# Fitting a nanobody to a helical face of archaeal ferritin

This site on an archaeal ferritin poses a mixed chemical problem. Its helices present small hydrophobic patches among lysines and glutamates, so a binder has to cover nonpolar surface while accommodating charges of both signs.

Target sequence: MTNKELIELLNKAIKMELQVCIQYMWQHILWEEKETRKALEKTAITEMKHAEKIAKRVVALGGTPATEPTPVEVGETPDKMIAIDIENEKGAIVFYKKIIETAEKLGDRETANLFKEILSDEKKHLKFFQETLEKLHSND

Starting nanobody: QVQLVESGGGLVQPGGRLRLSCAASGFLSRFKFMQWYRQSPGTERELVAAIVVWVGATDYGDSVKGRFTISRDNAKTTVYLEMNSLKPEDTATYYCSAFQRAAEYWGRGTQVTVSS

Backbone model:
């Protein structure tokens, strides 16, 4: 395991964070219900801050931060929007655990600690999206 | 329409091994998230393994960690579950699931039976 390999993982994380930042912001614009609409905006802003922090780590490690997001997928209905978000958050949780492990094996405490904070945010986002999906399906 | 097709289930003796496959009609490109679940009668579905296909990151349920391995082929079109050191408690129907175009898809399942 090398710093080059860690930089490659961090750049993939940047691309994913840029995707979900755009994705959640567009969903915020389209969402009708006020409380969820506000929460989507806050979540999008959090993902933008994640991308910034990861990019700073890439530069500190001597790499060049990625500038292109992975493909954005907004969804065309509330149910589909939230289903995409759940997939993305589940994937982020699995991926960021791998980044933490890689950084720990390299002795890079700063990267490991950053991703522990980011991972905590992603678990909160997953819970929020899962609760939102339940509300959509239990509407009487 | 996306279809998920599991294969590789069967009857095996304790300590044996099996390889399950999950193929999607379509593609597994991008950071697509795929999972294996299992279910025995009278129980809830249990997460067995997950993979972020694009980056190859994996996670496992505690009961299978160290014995099962989730992987993908080089073309990223098929996901596998290598099951080693099989135990009678691994007997279950195994399902793969994936998200595609904002919908969660499940395969029909494949039966794994671990018995003398």

Numbering is sequential along each chain, with no antibody scheme applied. All structures and binding changes here are computed predictions, not experimental observations. Each round is built on, and compared with, the current lead, initially the starting nanobody.

## Round 1: Phe33Leu/Val55Ile

In CDR1, Phe33 lies against ferritin's Glu87, Lys90, Gly91 and Val94, with a backbone hydrogen bond to Glu87. In CDR2, Val55 touches ferritin's Lys12 and Phe95. Carrying both substitutions, the binder is predicted to bind worse than the current lead. Leu33 retains only Lys90, and Ile55 only Phe95. Reduced coverage may be the cost, though neither substitution can be singled out.

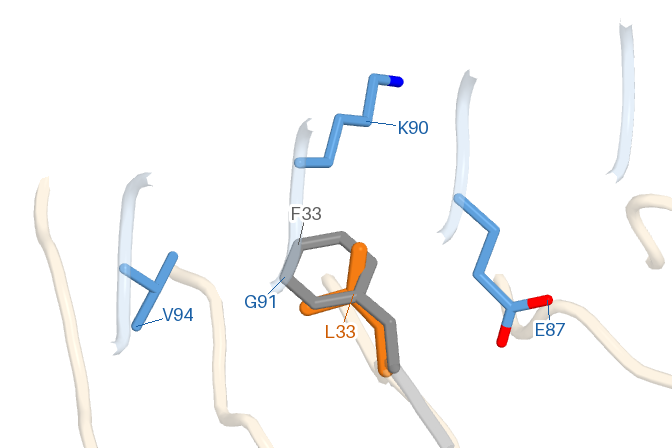
Phe33Leu, with the old side chain gray, the new one orange, and target Glu87, Lys90, Gly91 and Val94 blue. Here and below, any dashes link polar atoms that lie close in one sampled model; the text goes by what most predictions agree on, which may be fewer bonds.

## Round 2: Val55Thr/Phe99Arg

Val55 sits against ferritin's Lys12 and Phe95, while Phe99 in CDR3 rests on ferritin's Glu87. Following these substitutions, predicted binding is sharply reduced. No reliable pose emerges, so there are no new contacts to inspect. Making two nonpolar contact residues polar plausibly costs more than arginine could gain near a glutamate.

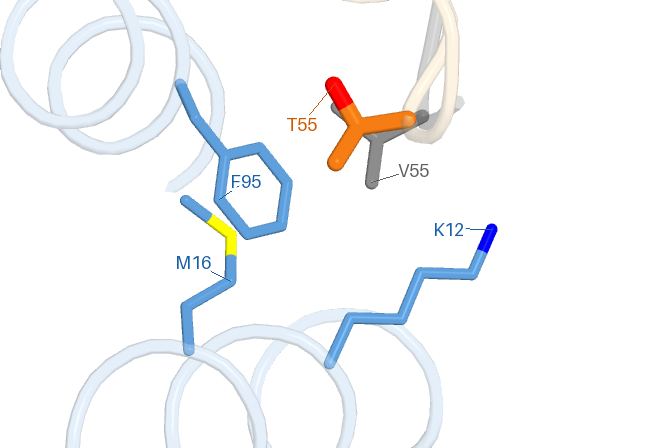
Val55Thr beside target Lys12, Met16 and Phe95.

## Round 3: Val52Ile

Val52 in CDR2 covers ferritin's Gly91 and Val94. If it becomes isoleucine, binding is expected to be far poorer, and the complex cannot be modelled with confidence. A glycine lets a binder approach a helix very closely, so there may be no room for even one extra carbon.

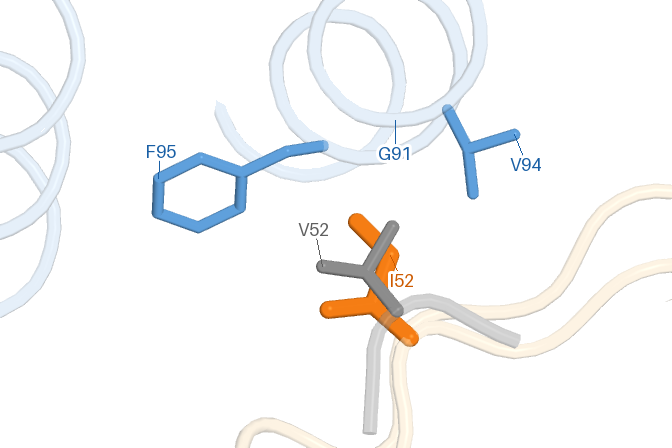
Val52Ile beside target Gly91, Val94 and Phe95.

## Round 4: Ala57Ile/Phe99His

Ala57 in CDR2 nestles against ferritin's Val94, Phe95 and Lys98, and Phe99 meets ferritin's Glu87. With this pair, the binder is predicted to bind far worse than the current lead, and its placement is uncertain. Isoleucine could overfill the alanine's niche, or the smaller, more polar histidine could be responsible.

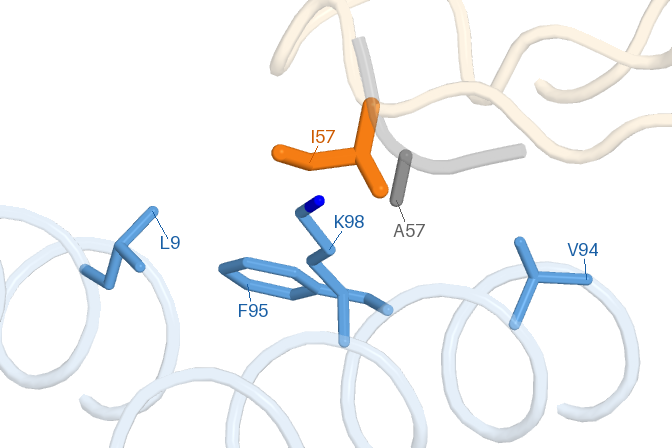
Ala57Ile beside target Leu9, Val94, Phe95 and Lys98.

## Round 5: Val52Asn/Ala57Trp

Val52 and Ala57 share the patch around ferritin's Val94, the first also touching Gly91 and the second Phe95 and Lys98. After both substitutions, computed binding falls steeply, leaving no dependable pose. A buried amide and a bulky indole could each upset a snug nonpolar fit.

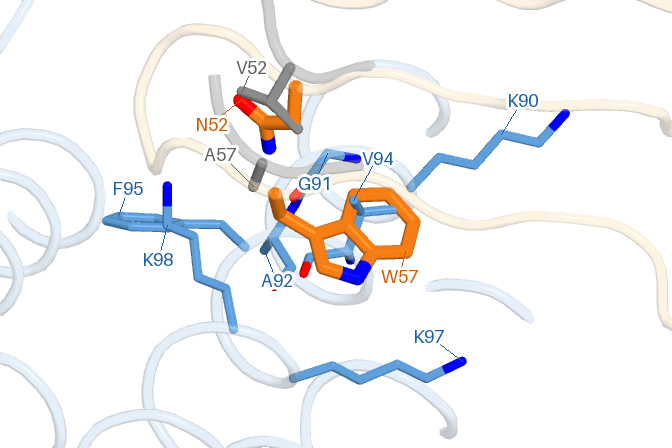
Val52Asn/Ala57Trp laid onto the earlier design's pose, near target Gly91, Val94, Phe95 and Lys98.

## Round 6: Arg30Gln

Arg30 in CDR1 makes no lasting contact with ferritin. If it becomes glutamine, binding is predicted to be better, and this variant becomes the current lead. Gln30 makes no lasting contact either, and the binder's Phe33 stops packing against ferritin's Glu87. The contacts do not explain the gain.

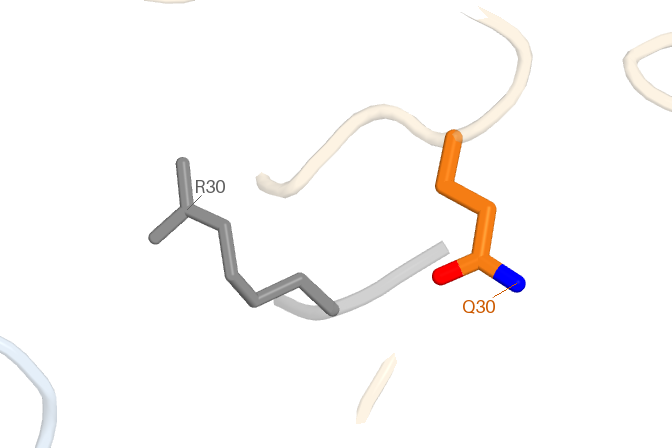
Arg30Gln, with the old binder laid onto the new pose and no target residue close enough to draw.

## Round 7: Phe33Tyr/Asp59Lys

Phe33 now covers ferritin's Lys90, Gly91 and Val94. Asp59 in CDR2 touches ferritin's Val94 and forms a salt bridge with its Lys97. Carrying these substitutions, the binder is expected to bind much worse than the current lead. Tyr33 keeps the same partners, while Lys59 keeps Val94 but loses the salt bridge. Putting a positive charge near Lys97 is the likelier culprit, although the tyrosine hydroxyl may contribute.

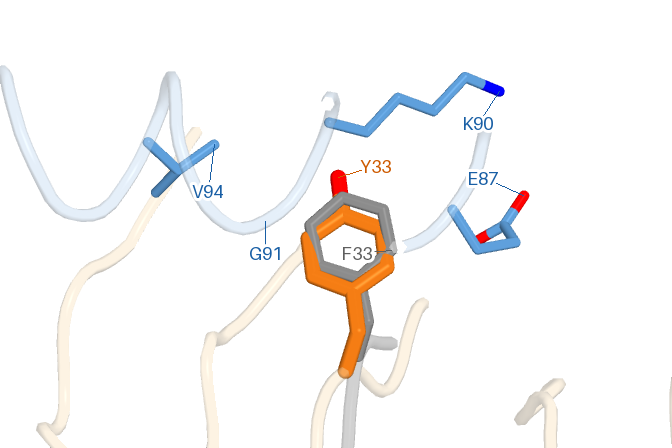
Phe33Tyr beside target Glu87, Lys90, Gly91 and Val94.

## Round 8: Val52His/Phe99Lys

Val52 rests on ferritin's Gly91 and Val94, and Phe99 on its Glu87. Following this pair of substitutions, modelled binding is greatly reduced and no convincing pose remains. Histidine, like isoleucine and asparagine, may fit poorly in valine's space, but Lys99 could share the blame.

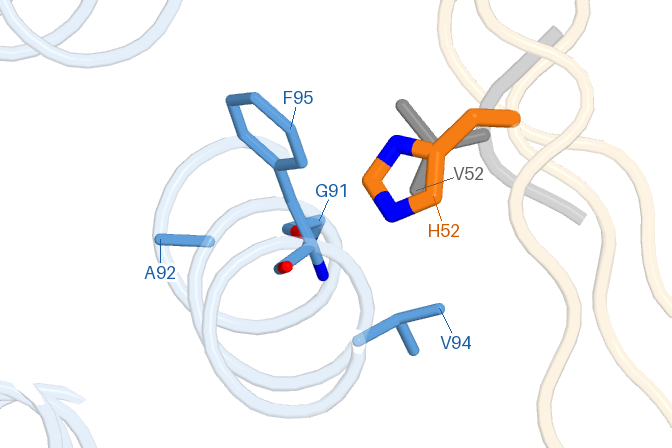
Val52His laid onto the earlier design's pose, near target Gly91, Ala92, Val94 and Phe95.

## Round 9: Phe33Glu

Phe33 lies across ferritin's Lys90, Gly91 and Val94. If glutamate takes its place, binding is predicted to be far poorer, with no trustworthy pose. Although Lys90 offers a countercharge, the carboxylate probably sits badly over nonpolar surface and near ferritin's Glu87.

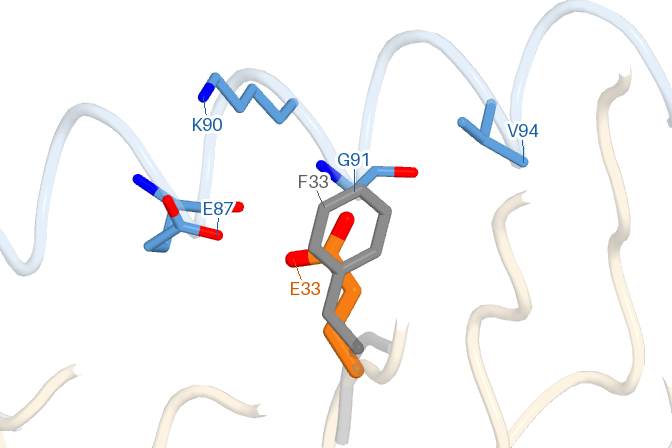
Phe33Glu beside target Glu87, Lys90, Gly91 and Val94.

## Round 10: Phe33Leu/Ala102Gly

Phe33 contacts ferritin's Lys90, Gly91 and Val94, while Ala102 in CDR3 touches ferritin's Ile84. With both substitutions, the binder is predicted to bind better, and it takes over as the current lead. Leu33 again touches only Lys90, but two backbone hydrogen bonds appear, from Gly102 to ferritin's Glu87 and from the binder's Arg101 to ferritin's Lys80. Glycine may let the loop settle closer, though this pair alone cannot assign the credit.

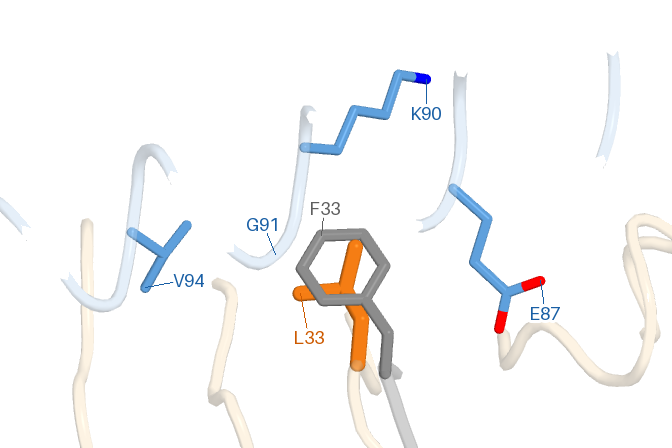
Phe33Leu beside target Glu87, Lys90, Gly91 and Val94.

## Round 11: Ala50Val/Val55Gln

Ala50 in CDR2 only grazes ferritin's Val94. Val55 touches ferritin's Lys12 and Phe95, and here its backbone hydrogen-bonds to Lys98. After these substitutions, predicted binding is reduced. Val50 sits against Val94, and Gln55 contacts ferritin's Met16 and Phe95 while losing Lys12 and Lys98. The binder's Trp54 loses Met16, and both new CDR3 hydrogen bonds vanish, suggesting that the larger side chains shift the whole binder.

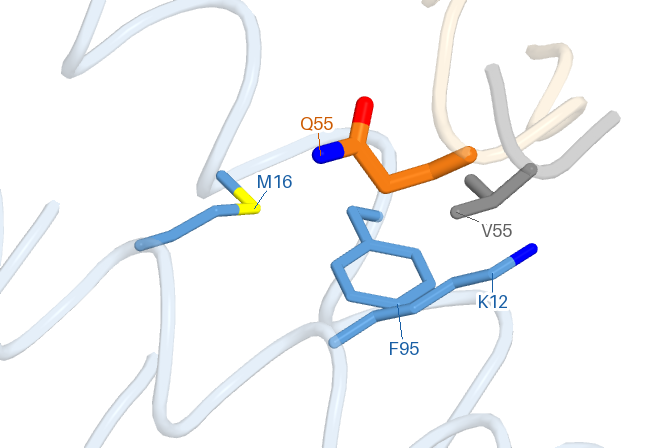
Val55Gln beside target Lys12, Met16 and Phe95.

## Round 12: Gly102Ala

The backbone of Gly102 hydrogen-bonds to ferritin's Glu87. If alanine is restored, binding is expected to be poorer. Ala102 touches ferritin's Lys80 and Ile84, but the bond to Glu87 goes, as does the one from the binder's Arg101 to Lys80. This isolates a benefit of glycine: even a methyl group seems to keep the backbone from its partners.

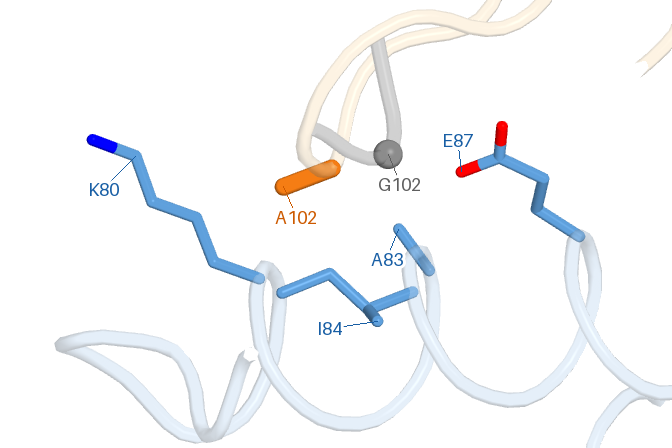
Gly102Ala beside target Lys80, Ala83, Ile84 and Glu87.

## Round 13: Trp54Leu/Gly56Ile

In CDR2, Trp54 spans ferritin's Lys12, Met16 and Thr70, while Gly56 just brushes ferritin's Lys98. Carrying these substitutions, the binder is modelled as binding worse than the current lead. Leu54 scarcely reaches Lys12, and Ile56 gains a backbone hydrogen bond to Lys98. That bond probably cannot repay the loss of the broad indole surface, though replacing glycine may also strain the loop.

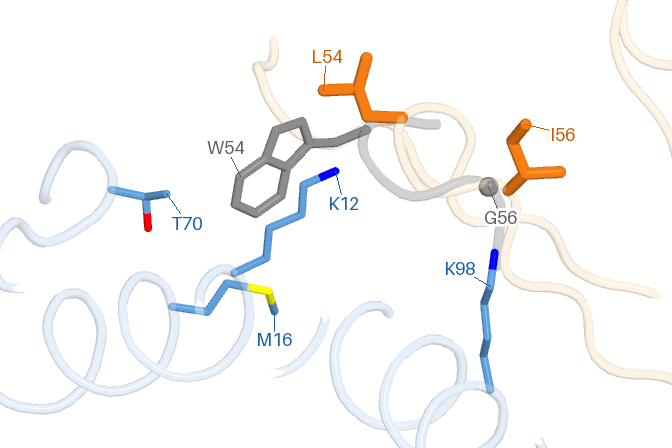
Trp54Leu/Gly56Ile beside target Lys12, Met16, Thr70 and Lys98.

## Round 14: Leu33Ile/Ala57Gly

Leu33 touches ferritin's Lys90, and Ala57 fits against its Val94, Phe95 and Lys98. Following both substitutions, predicted binding is greatly reduced. Ile33 reaches ferritin's Glu87, Lys90 and Gly91, but Gly57 loses Phe95 and only skims Val94 and Lys98. Removing the methyl group may leave a gap, although isoleucine's branching could also matter.

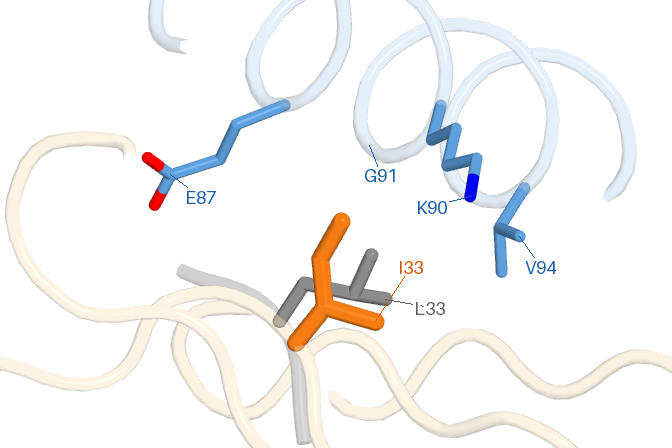
Leu33Ile beside target Glu87, Lys90, Gly91 and Val94.

## Round 15: Phe99Trp/Ala103Asp

Phe99 now rests on ferritin's Glu87 and Lys90, while Ala103 in CDR3 has no persistent partner. If both substitutions are made, binding is predicted to be better, making this the current lead. Trp99 extends to ferritin's Ile86, Asp103 forms a salt bridge with ferritin's Lys80, and the binder's Arg101 adds a backbone hydrogen bond to Glu87. The wider ring and the charge pairing may both help, but their shares are unknown.

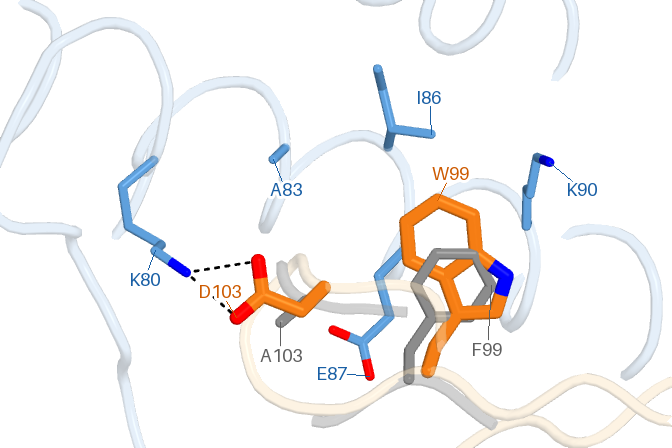
Phe99Trp/Ala103Asp beside target Lys80, Ala83, Ile86, Glu87 and Lys90.

## Round 16: Gly102Phe

Gly102 still hydrogen-bonds through its backbone to ferritin's Glu87. Carrying phenylalanine there, the binder is predicted to bind worse than the current lead. The ring touches ferritin's Glu73, Gly75, Lys80 and Ile84, the binder's Trp99 trades Lys90 for Ala83, and Leu33 gains a backbone bond to Glu87. However, the backbone bonds from binder positions 101 and 102 are lost. As with alanine, added packing apparently fails to make up for them.

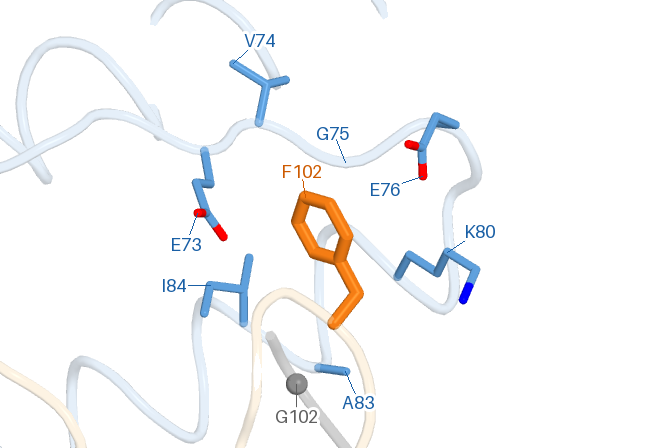
Gly102Phe beside target Glu73, Gly75, Glu76, Lys80 and Ile84.

## The resulting design

The best design comes from round 15 and carries Arg30Gln/Phe33Leu/Phe99Trp/Ala102Gly/Ala103Asp. It has a confidently modelled interface and is predicted to bind far better than the starting nanobody.

Final nanobody: QVQLVESGGGLVQPGGRLRLSCAASGFLSQFKLMQWYRQSPGTERELVAAIVVWVGATDYGDSVKGRFTISRDNAKTTVYLEMNSLKPEDTATYYCSAWQRGDEYWGRGTQVTVSS

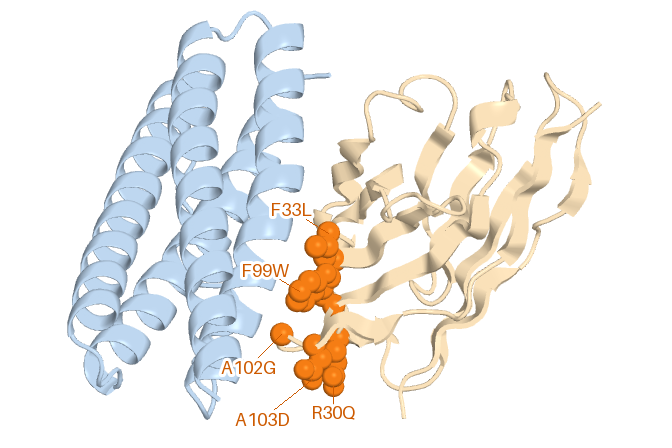
The final complex, with the target pale blue, the binder pale orange and side chains that differ from the start as orange spheres.

## What this target wants

The predictions favor a close nonpolar fit from CDR2. Small Val52 and Ala57 cover the patch formed by ferritin's Gly91, Val94 and Phe95, while Val55 and the broad Trp54 extend toward its Lys12 and Met16. At the edge, acidic Asp59 pairs with ferritin's Lys97. In CDR1, the favored design has nonpolar leucine at 33 and neutral glutamine at 30.

In CDR3, the predictions favor a large aromatic at 99 over ferritin's Ile86, Glu87 and Lys90, together with an acid at 103 facing its Lys80. Glycine at 102 appears to let the backbone bond to Lys80 and Glu87, and Arg101 forms salt bridges with ferritin's Glu73 and Glu76.

The clearest things to avoid are extra bulk at binder position 52, glutamate at 33 and a side chain at 102. Evidence from paired substitutions also argues, less firmly, against resizing 57, shrinking 54, replacing Val55, reversing the charge at 59 and putting basic residues at 99.